The surface that this nanobody covered on phosphoglycerate mutase from Xylariales was made of loops, helices and a little strand, mixing exposed backbone groups with hydrophobic side chains. Every structure and binding outcome described here was computed, not measured.

Target sequence: MPPTIHIMRHAESEHNVIRPDGDNIRDPDLTVPGRAYAQGVVFPHMANVRVVISSPLRRAVDTALIVFGDLLQEQNAKLVVIPELKEAGFRPSNTGSPAQELREEFGYAIQLGFLRDGWWYREASHGVRVAEEVAERARQARVYVRQVANGLNDDDHIVLVTHRGTVRHLVENAPRLKNVEFRSYRFANPAGDDEDAVLTEIIEIED

Starting nanobody: EVQLVESGGGVVQPGGSLRLSCVASRIILSILTMAWYRQTPGNQRDWLATIENNDDPSYADSVKGRFTVSRDNAKNTVYLQMNSLRPEDTALYYCRDKILNYWGQGTLVTVSS

Folding the sequences together gives this model.
């Protein structure tokens, strides 16, 4: 089997439940119930997970480390963060933290080398180009994930921890993921020579 | 399959220097965090140095100031420059990928009088 890609939405965070004031919280953290729920997750494919890749927004990093942190520690491996998985839109809740702050908060459990200064800043015009910006970031994320998958065995799995808005552009017919819910995918073109690195949902996953 | 191949080991006198190389195949080093370890017979592998994909290095206290980790992404290679070598640096040296979790087979360094 080619490497399986699981796409998971982050756990409940403050901006999900405190409206509208939650949108004004910069890089909000998980709620107490959200953290507790993530701590209770039993991921059915844990034995196969080799790489976990997350949005650098704190709610996604925390979700990834709560659900997969013991696995990563056991393997003496790092969580990968890439800015391409950040949430859509320009609200303060989607304004990230500098790499130095993430290092201070999460230590050396995460790889930060993809983050440039201001990785969270908007590079497109407000509103008019949000969908185009997110679509291109999602394409770049899929291409990166394919590069990772090329270094793995067929039975290895990759987990992406990201946001509902970004999932809409990562895959076709994107599901409306609940917090910590995931769906499983594989690359549509086994030759791996398509520019868009298109992902197709897996209908039947065997344990 | 991903392969990590170390080279540059050998015999050197105390106070000497060696430069180890680790060449990666089938993966692009620019997406990886790489590390160096060493092992003496009967002991666990000891961490020595780590370099992130943005070239940010870190070192174990035992080698800080004497060893330097670096990489050349164009050559898909990680280096360990070892200076002021001591007999206790005699070991089998391994490179390791900390993202996909692959190990090389090691290169032997002997520091002998």
């Amino acid at each position: 089997m080619p490497p399986t890609i699981h796409i998971m939405r982050h756990a409940e965070s403050e901006h999900n439940v405190i409206r509208p004031d939650g949108d004004n919280i910069r890089d909000p953290d998980l709620t107490v119930p959200g953290r507790a729920y993530a701590q209770g997750v039993v991921f059915p494919h844990m034995a196969n997970v080799r790489v976990v890749i997350s949005s650098p927004l704190r709610r996604a990093v925390d979700t990834a480390l709560i659900v997969f942190g013991d696995l990563l520690q056991e393997q003496n491996a790092k969580l990968v963060v890439i800015p391409e998985l950040k949430e859509a839109g320009f609200r303060p809740s989607n304004t990230g933290s500098p790499a130095q702050e993430l290092r201070e908060e999460f230590g050396y459990a995460i790889q930060l080398g993809f983050l440039r200064d201001g990785w969270w800043y908007r590079e497109a015009s407000h509103g008019v180009r949000v969908a185009e910006e997110v679509a291109e970031r999602a394409r770049q994320a899929r291409v990166y994930v394919r590069q990772v998958a090329n270094g793995l065995n067929d039975d290895d799995h990759i987990v992406l921890v990201t946001h509902r808005g970004t999932v809409r552009h990562l895959v076709e017919n994107a599901p409306r993921l609940k917090n910590v819910e995931f769906r499983s995918y594989r690359f549509a073109n086994p030759a791996g020579d398509d520019e868009d690195a298109v992902l197709t949902e897996i209908i039947e996953i065997e344990d | 399959e991903v392969q990590l191949v170390e080279s540059g080991g050998g015999v050197v006198q105390p106070g000497g220097s060696l430069r180890l190389s680790c060449v990666a195949s089938r993966i692009i080093l620019s997406i990886l965090t790489m590390a160096w370890y060493r092992q003496t017979p009967g002991n666990q592998r000891d961490w020595l140095a780590t370099i992130e994909n943005n070239d940010d290095p870190s070192y174990a206290d035992s080698v800080k100031g004497r060893f330097t980790v670096s990489r050349d992404n164009a050559k898909n290679t990680v280096y360990l420059q070892m200076n002021s070598l001591r007999p206790e640096d005699t070991a089998l040296y391994y490179c390791r990928d900390k993202i996909l979790n692959y190990w090389g087979q090691g290169t032997l360094v002997t520091v002998s009088s």

Residues are numbered sequentially along each chain, not by an antibody scheme. At the start, the binder's CDR1 lay against target K78, Q111, F114, Y144 and Q147. CDR2 met target R103 and the loop from Q111 to F114, while CDR3 reached target R50, the stretch from Q75 to V80, and G151 and L152. Each mutant was made from, and compared with, the best design so far, called the incumbent.

## Mutant 1

T33F+L100H+Y102N was predicted to be strongly deleterious. In the incumbent, binder T33 hydrogen-bonded to target Q111, L100 rested against target G151 and L152, and Y102 bonded to the G151 backbone. The mutant could not be placed reliably on the target, and no single mutation could be blamed.

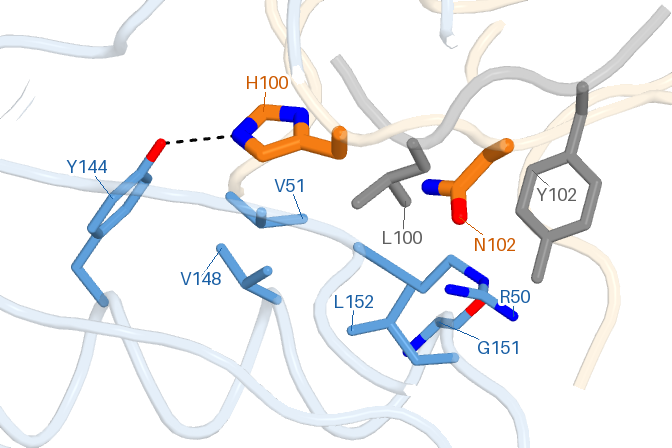
L100H and Y102N near target R50, G151 and L152, with old side chains gray, new ones orange and target residues blue. In every panel, a dashed line is a polar contact in that particular model; the text goes by what most predictions agree on, which may be fewer bonds.

## Mutant 2

T33P alone was also predicted to be highly deleterious, leaving no dependable binding mode. Binder T33 had touched target K78 and bonded to Q111 through both side chain and backbone. Proline lacks an amide hydrogen and restricts the backbone, which may have disrupted that pairing.

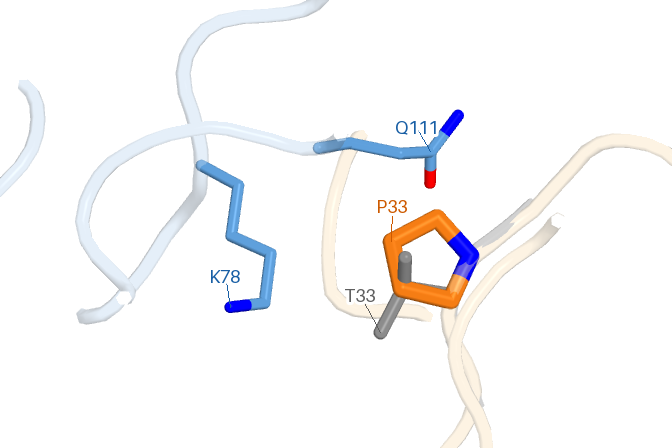
T33P laid onto the incumbent's pose, beside target K78 and Q111.

## Mutant 3

N101T, in CDR3, was predicted to be beneficial and was carried forward. The asparagine had only grazed target R50 and Q75, whereas threonine hydrogen-bonded to R50 and sat against A77. Its hydroxyl and methyl groups plausibly suited these neighbours, although binder R96 lost its contacts with target N76.

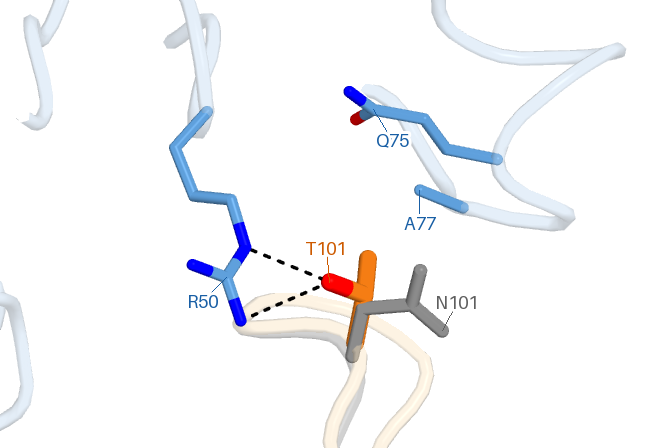
N101T with target R50, Q75 and A77.

## Mutant 4

For T33A, the prediction was strongly deleterious. Alanine removed the hydroxyl that had bonded to target Q111 and offered less surface to K78. No trustworthy complex emerged, suggesting that this incumbent relied on the threonine side chain.

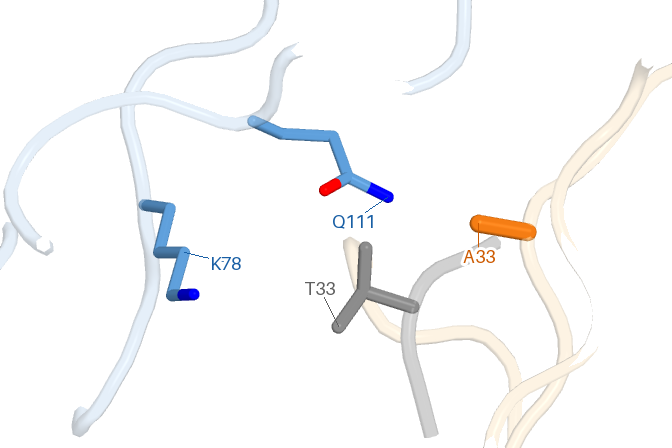
T33A beside target K78 and Q111.

## Mutant 5

L32F, in CDR1, was predicted to be severely deleterious. The leucine had scarcely reached target Q111, so its contacts did not explain why the mutant lacked a reliable placement. A bulky ring may have distorted the loop carrying binder I31 and T33.

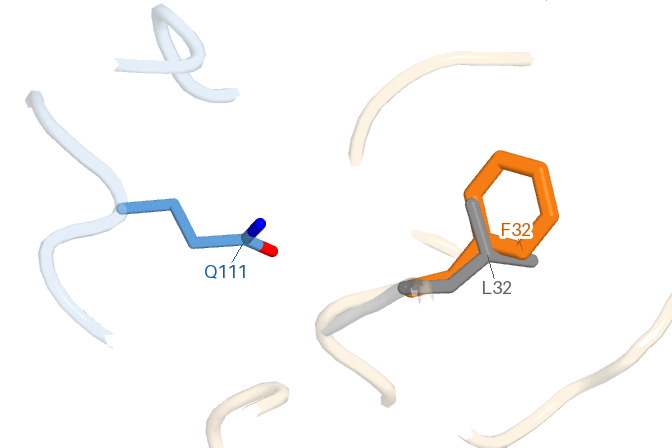
L32F superimposed on the incumbent's pose, near target Q111.

## Mutant 6

N53P+K98Q+I99V was predicted to be beneficial and became the incumbent. In CDR2, proline kept the asparagine's packing against target Q111, G113 and F114. In CDR3, Q98 gave up the lysine's contacts with target N76 but preserved its backbone pairing with K78. The smaller V99 stayed on target V80 and exchanged Q111 for the hydrophobic V51.

Elsewhere, binder R26 gained a bond to the target L152 backbone and R96 recovered target N76, while binder I31 left target F114. This comparison could not divide the credit among the mutations.

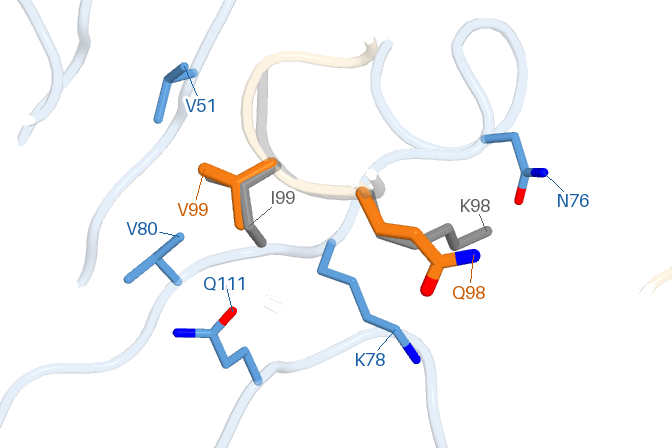
I99V and K98Q among target V51, N76, K78, V80 and Q111.

## Mutant 7

A strongly deleterious effect was predicted for R26E+I27L+R96G. Binder R26 had bonded to the backbone of target N150 and L152, and R96 to that of target Q75 and N76, while I27 hardly met the target. Neither glutamate nor glycine can replace arginine's side-chain hydrogen-bond donors. That may be why no convincing complex formed, though none of the mutations was tested alone.

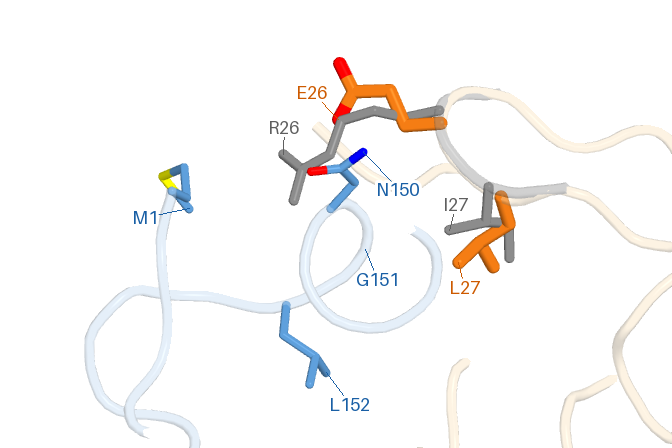
R26E and I27L laid onto the incumbent's pose, near target N150, G151 and L152.

## Mutant 8

T33A+S58N was predicted to be beneficial, and both mutations were kept. Binder A33 lost the side-chain bond to target Q111 but retained the backbone bond and nestled against K78 and Q111. In CDR2, N58 leaned on target Y108, which serine had only brushed. Binder I31 also gained a backbone bond to target Y144.

T33A had fared very badly in mutant 4. Either S58N or the intervening N53P+K98Q+I99V could have made the difference: a mutation's effect depends on the sequence around it.

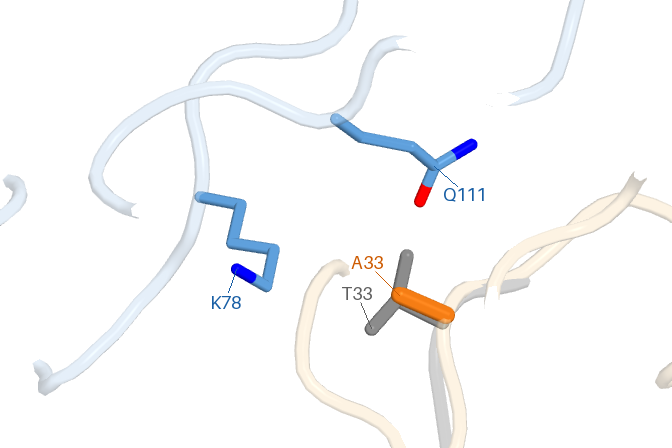
T33A with target K78 and Q111.

## Mutant 9

I31T, in CDR1, was predicted to be deleterious. Threonine kept the contacts with target Q111 and F114 and formed a hydrogen bond to Q147, but lost the packing against Y144 and Q147 and the backbone bond to Y144. The new polar bond apparently did not repay the loss of isoleucine's hydrophobic fit.

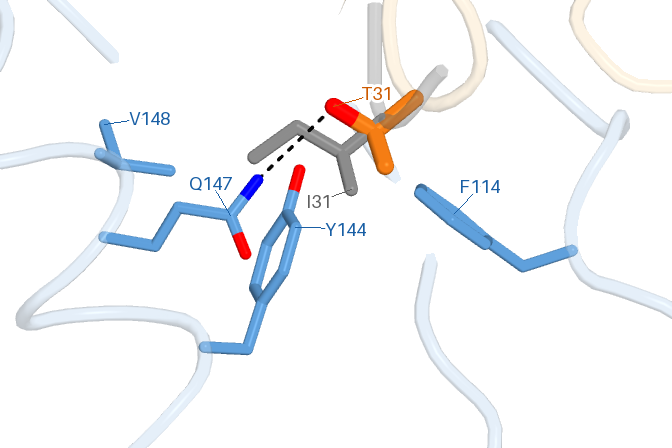
I31T among target F114, Y144, Q147 and V148.

## Mutant 10

N54T+T101I came out as strongly deleterious in the prediction. Local contacts did not explain it: binder T54 still touched target G113 and added a bond to its backbone, and I101 still touched target A77. However, binder Y37 lost its bond to target N76, and binder E52 its bond to the target L112 backbone, possibly reflecting a wider shift.

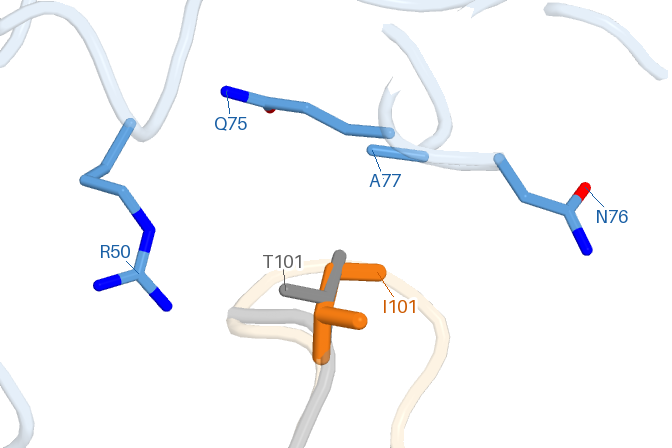
T101I near target R50, Q75, N76 and A77.

## Mutant 11

N54Y+L100F was predicted to be highly deleterious. Both aromatic residues kept the earlier contacts and added more, with Y54 reaching target F114 and R116, and F100 reaching target V51 and V148. The contacts therefore gave no clear explanation, although the rings may have crowded the interface.

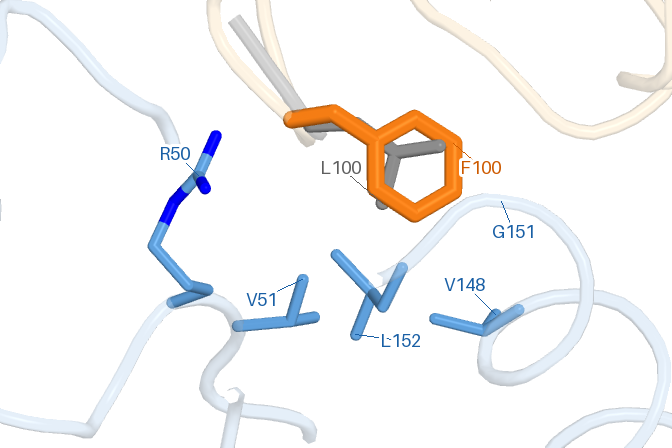
L100F among target R50, V51, V148, G151 and L152.

## Mutant 12

The prediction for I28E+I31F+L100Q was severely deleterious. Binder I28 had rested on target Q147, but glutamate found no lasting partner. F31 reached target V148 while losing F114 and the backbone bonds to Q111 and Y144. Q100 kept the leucine's contacts and added a bond to the target V148 backbone. Binder Y37 and N54 also let go of target N76 and G113, respectively. A poorer CDR1 fit was a plausible cause, but was not isolated.

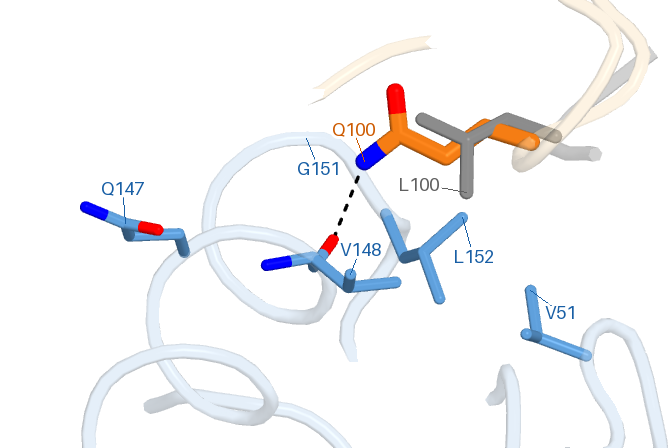
L100Q with target V51, Q147, V148, G151 and L152.

## Mutant 13

Y102I, in CDR3, was predicted to be strongly deleterious. Tyrosine had hydrogen-bonded to the target G151 backbone, whereas isoleucine only skimmed that residue, and binder I28 lost contact with target Q147. The position seemed to need tyrosine's reach and hydroxyl group.

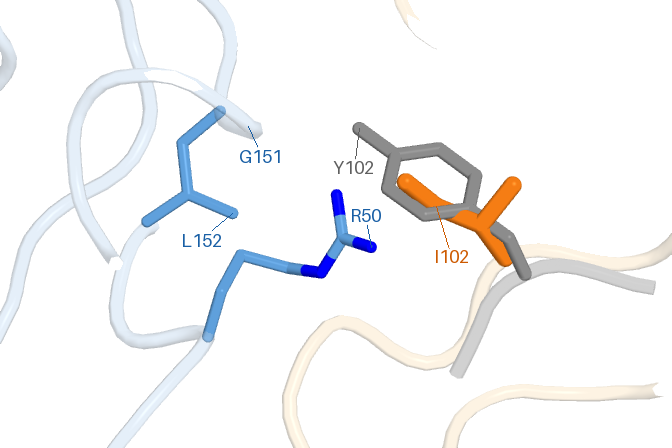
Y102I beside target R50, G151 and L152.

## Mutant 14

The reversion P53N was predicted to be highly deleterious. Asparagine stayed against target G113 and F114, traded packing for a hydrogen bond at Q111, and bonded to the G113 backbone. Binder E52 even gained a salt bridge to target K78. This single mutation showed proline's value in the incumbent, which the contacts did not readily explain. Its ring may have held CDR2 in a favorable shape.

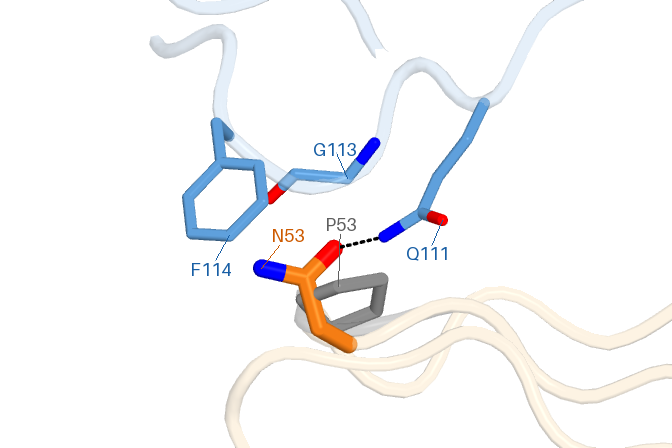
P53N against target Q111, G113 and F114.

## Mutant 15

With L100R, the predicted effect was strongly deleterious, and the binder's placement became uncertain. Leucine had made a backbone bond to target R50 and covered G151 and L152. A long, charged side chain probably suited this largely nonpolar patch poorly.

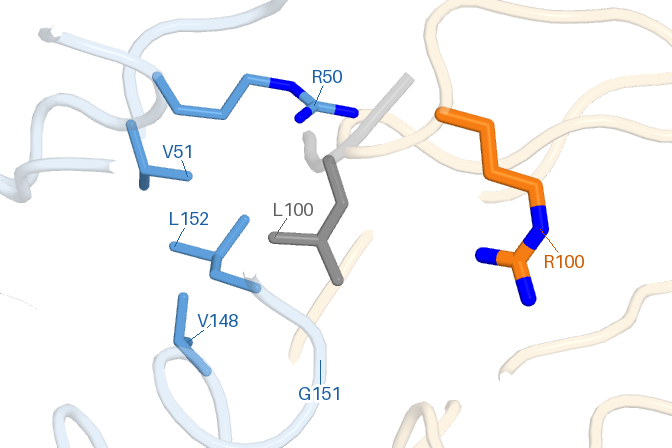
L100R superimposed on the incumbent's pose, near target R50, V51, G151 and L152.

## Mutant 16

I27Y+P53I+Y102Q was predicted to be severely deleterious and gave no credible complex. Binder I27 had made little contact, but P53 had lain along target Q111, G113 and F114, and Y102 had bonded to target G151. Mutants 13 and 14 made the latter two replacements likely contributors, without clearing I27Y.

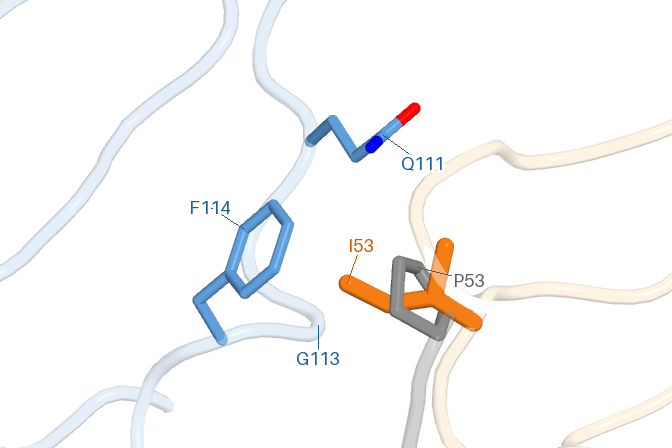
P53I with target Q111, G113 and F114.

## The resulting design

The best design was mutant 8, carrying T33A+N53P+S58N+K98Q+I99V+N101T. Together these mutations were predicted to be strongly beneficial relative to the start, and the interface was modelled with confidence.

Final nanobody: EVQLVESGGGVVQPGGSLRLSCVASRIILSILAMAWYRQTPGNQRDWLATIEPNDDPNYADSVKGRFTVSRDNAKNTVYLQMNSLRPEDTALYYCRDQVLTYWGQGTLVTVSS

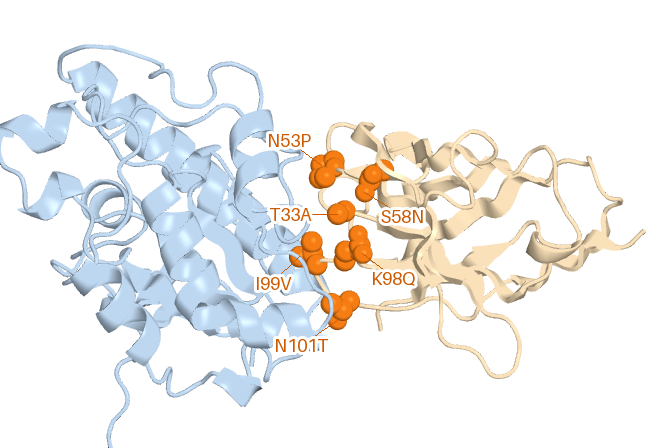
The whole final complex, with the target pale blue, the binder pale orange and side chains that differ from the start as orange spheres.

## What this target wants from a binder

In CDR1, the predictions favored hydrophobic I31 against target F114, Y144 and Q147, leucine at 32, and a small residue at 33 whose backbone could bond to target Q111. Alanine served there only in the later sequence, alongside N58. In CDR2, they favored proline at 53 against the target's Q111 to F114 loop, with binder E52 forming a salt bridge to target R103 and N58 resting on target Y108.

In CDR3, the preferred arrangement paired the Q98 backbone with target K78 and placed compact V99 on target V51 and V80, T101 on target A77, and aliphatic L100 on target G151 and L152. Binder Y102, R96 and the CDR1 residue R26 supplied long side chains able to hydrogen-bond to exposed target backbone.

The predictions argued against threonine at binder position 31, phenylalanine at 32, proline at 33, arginine at 100 and isoleucine at 102, as well as combinations that removed both arginines or put aromatic rings at 54 and 100. Extra contacts alone were a poor guide, since several mutants gained them and were still predicted to be deleterious.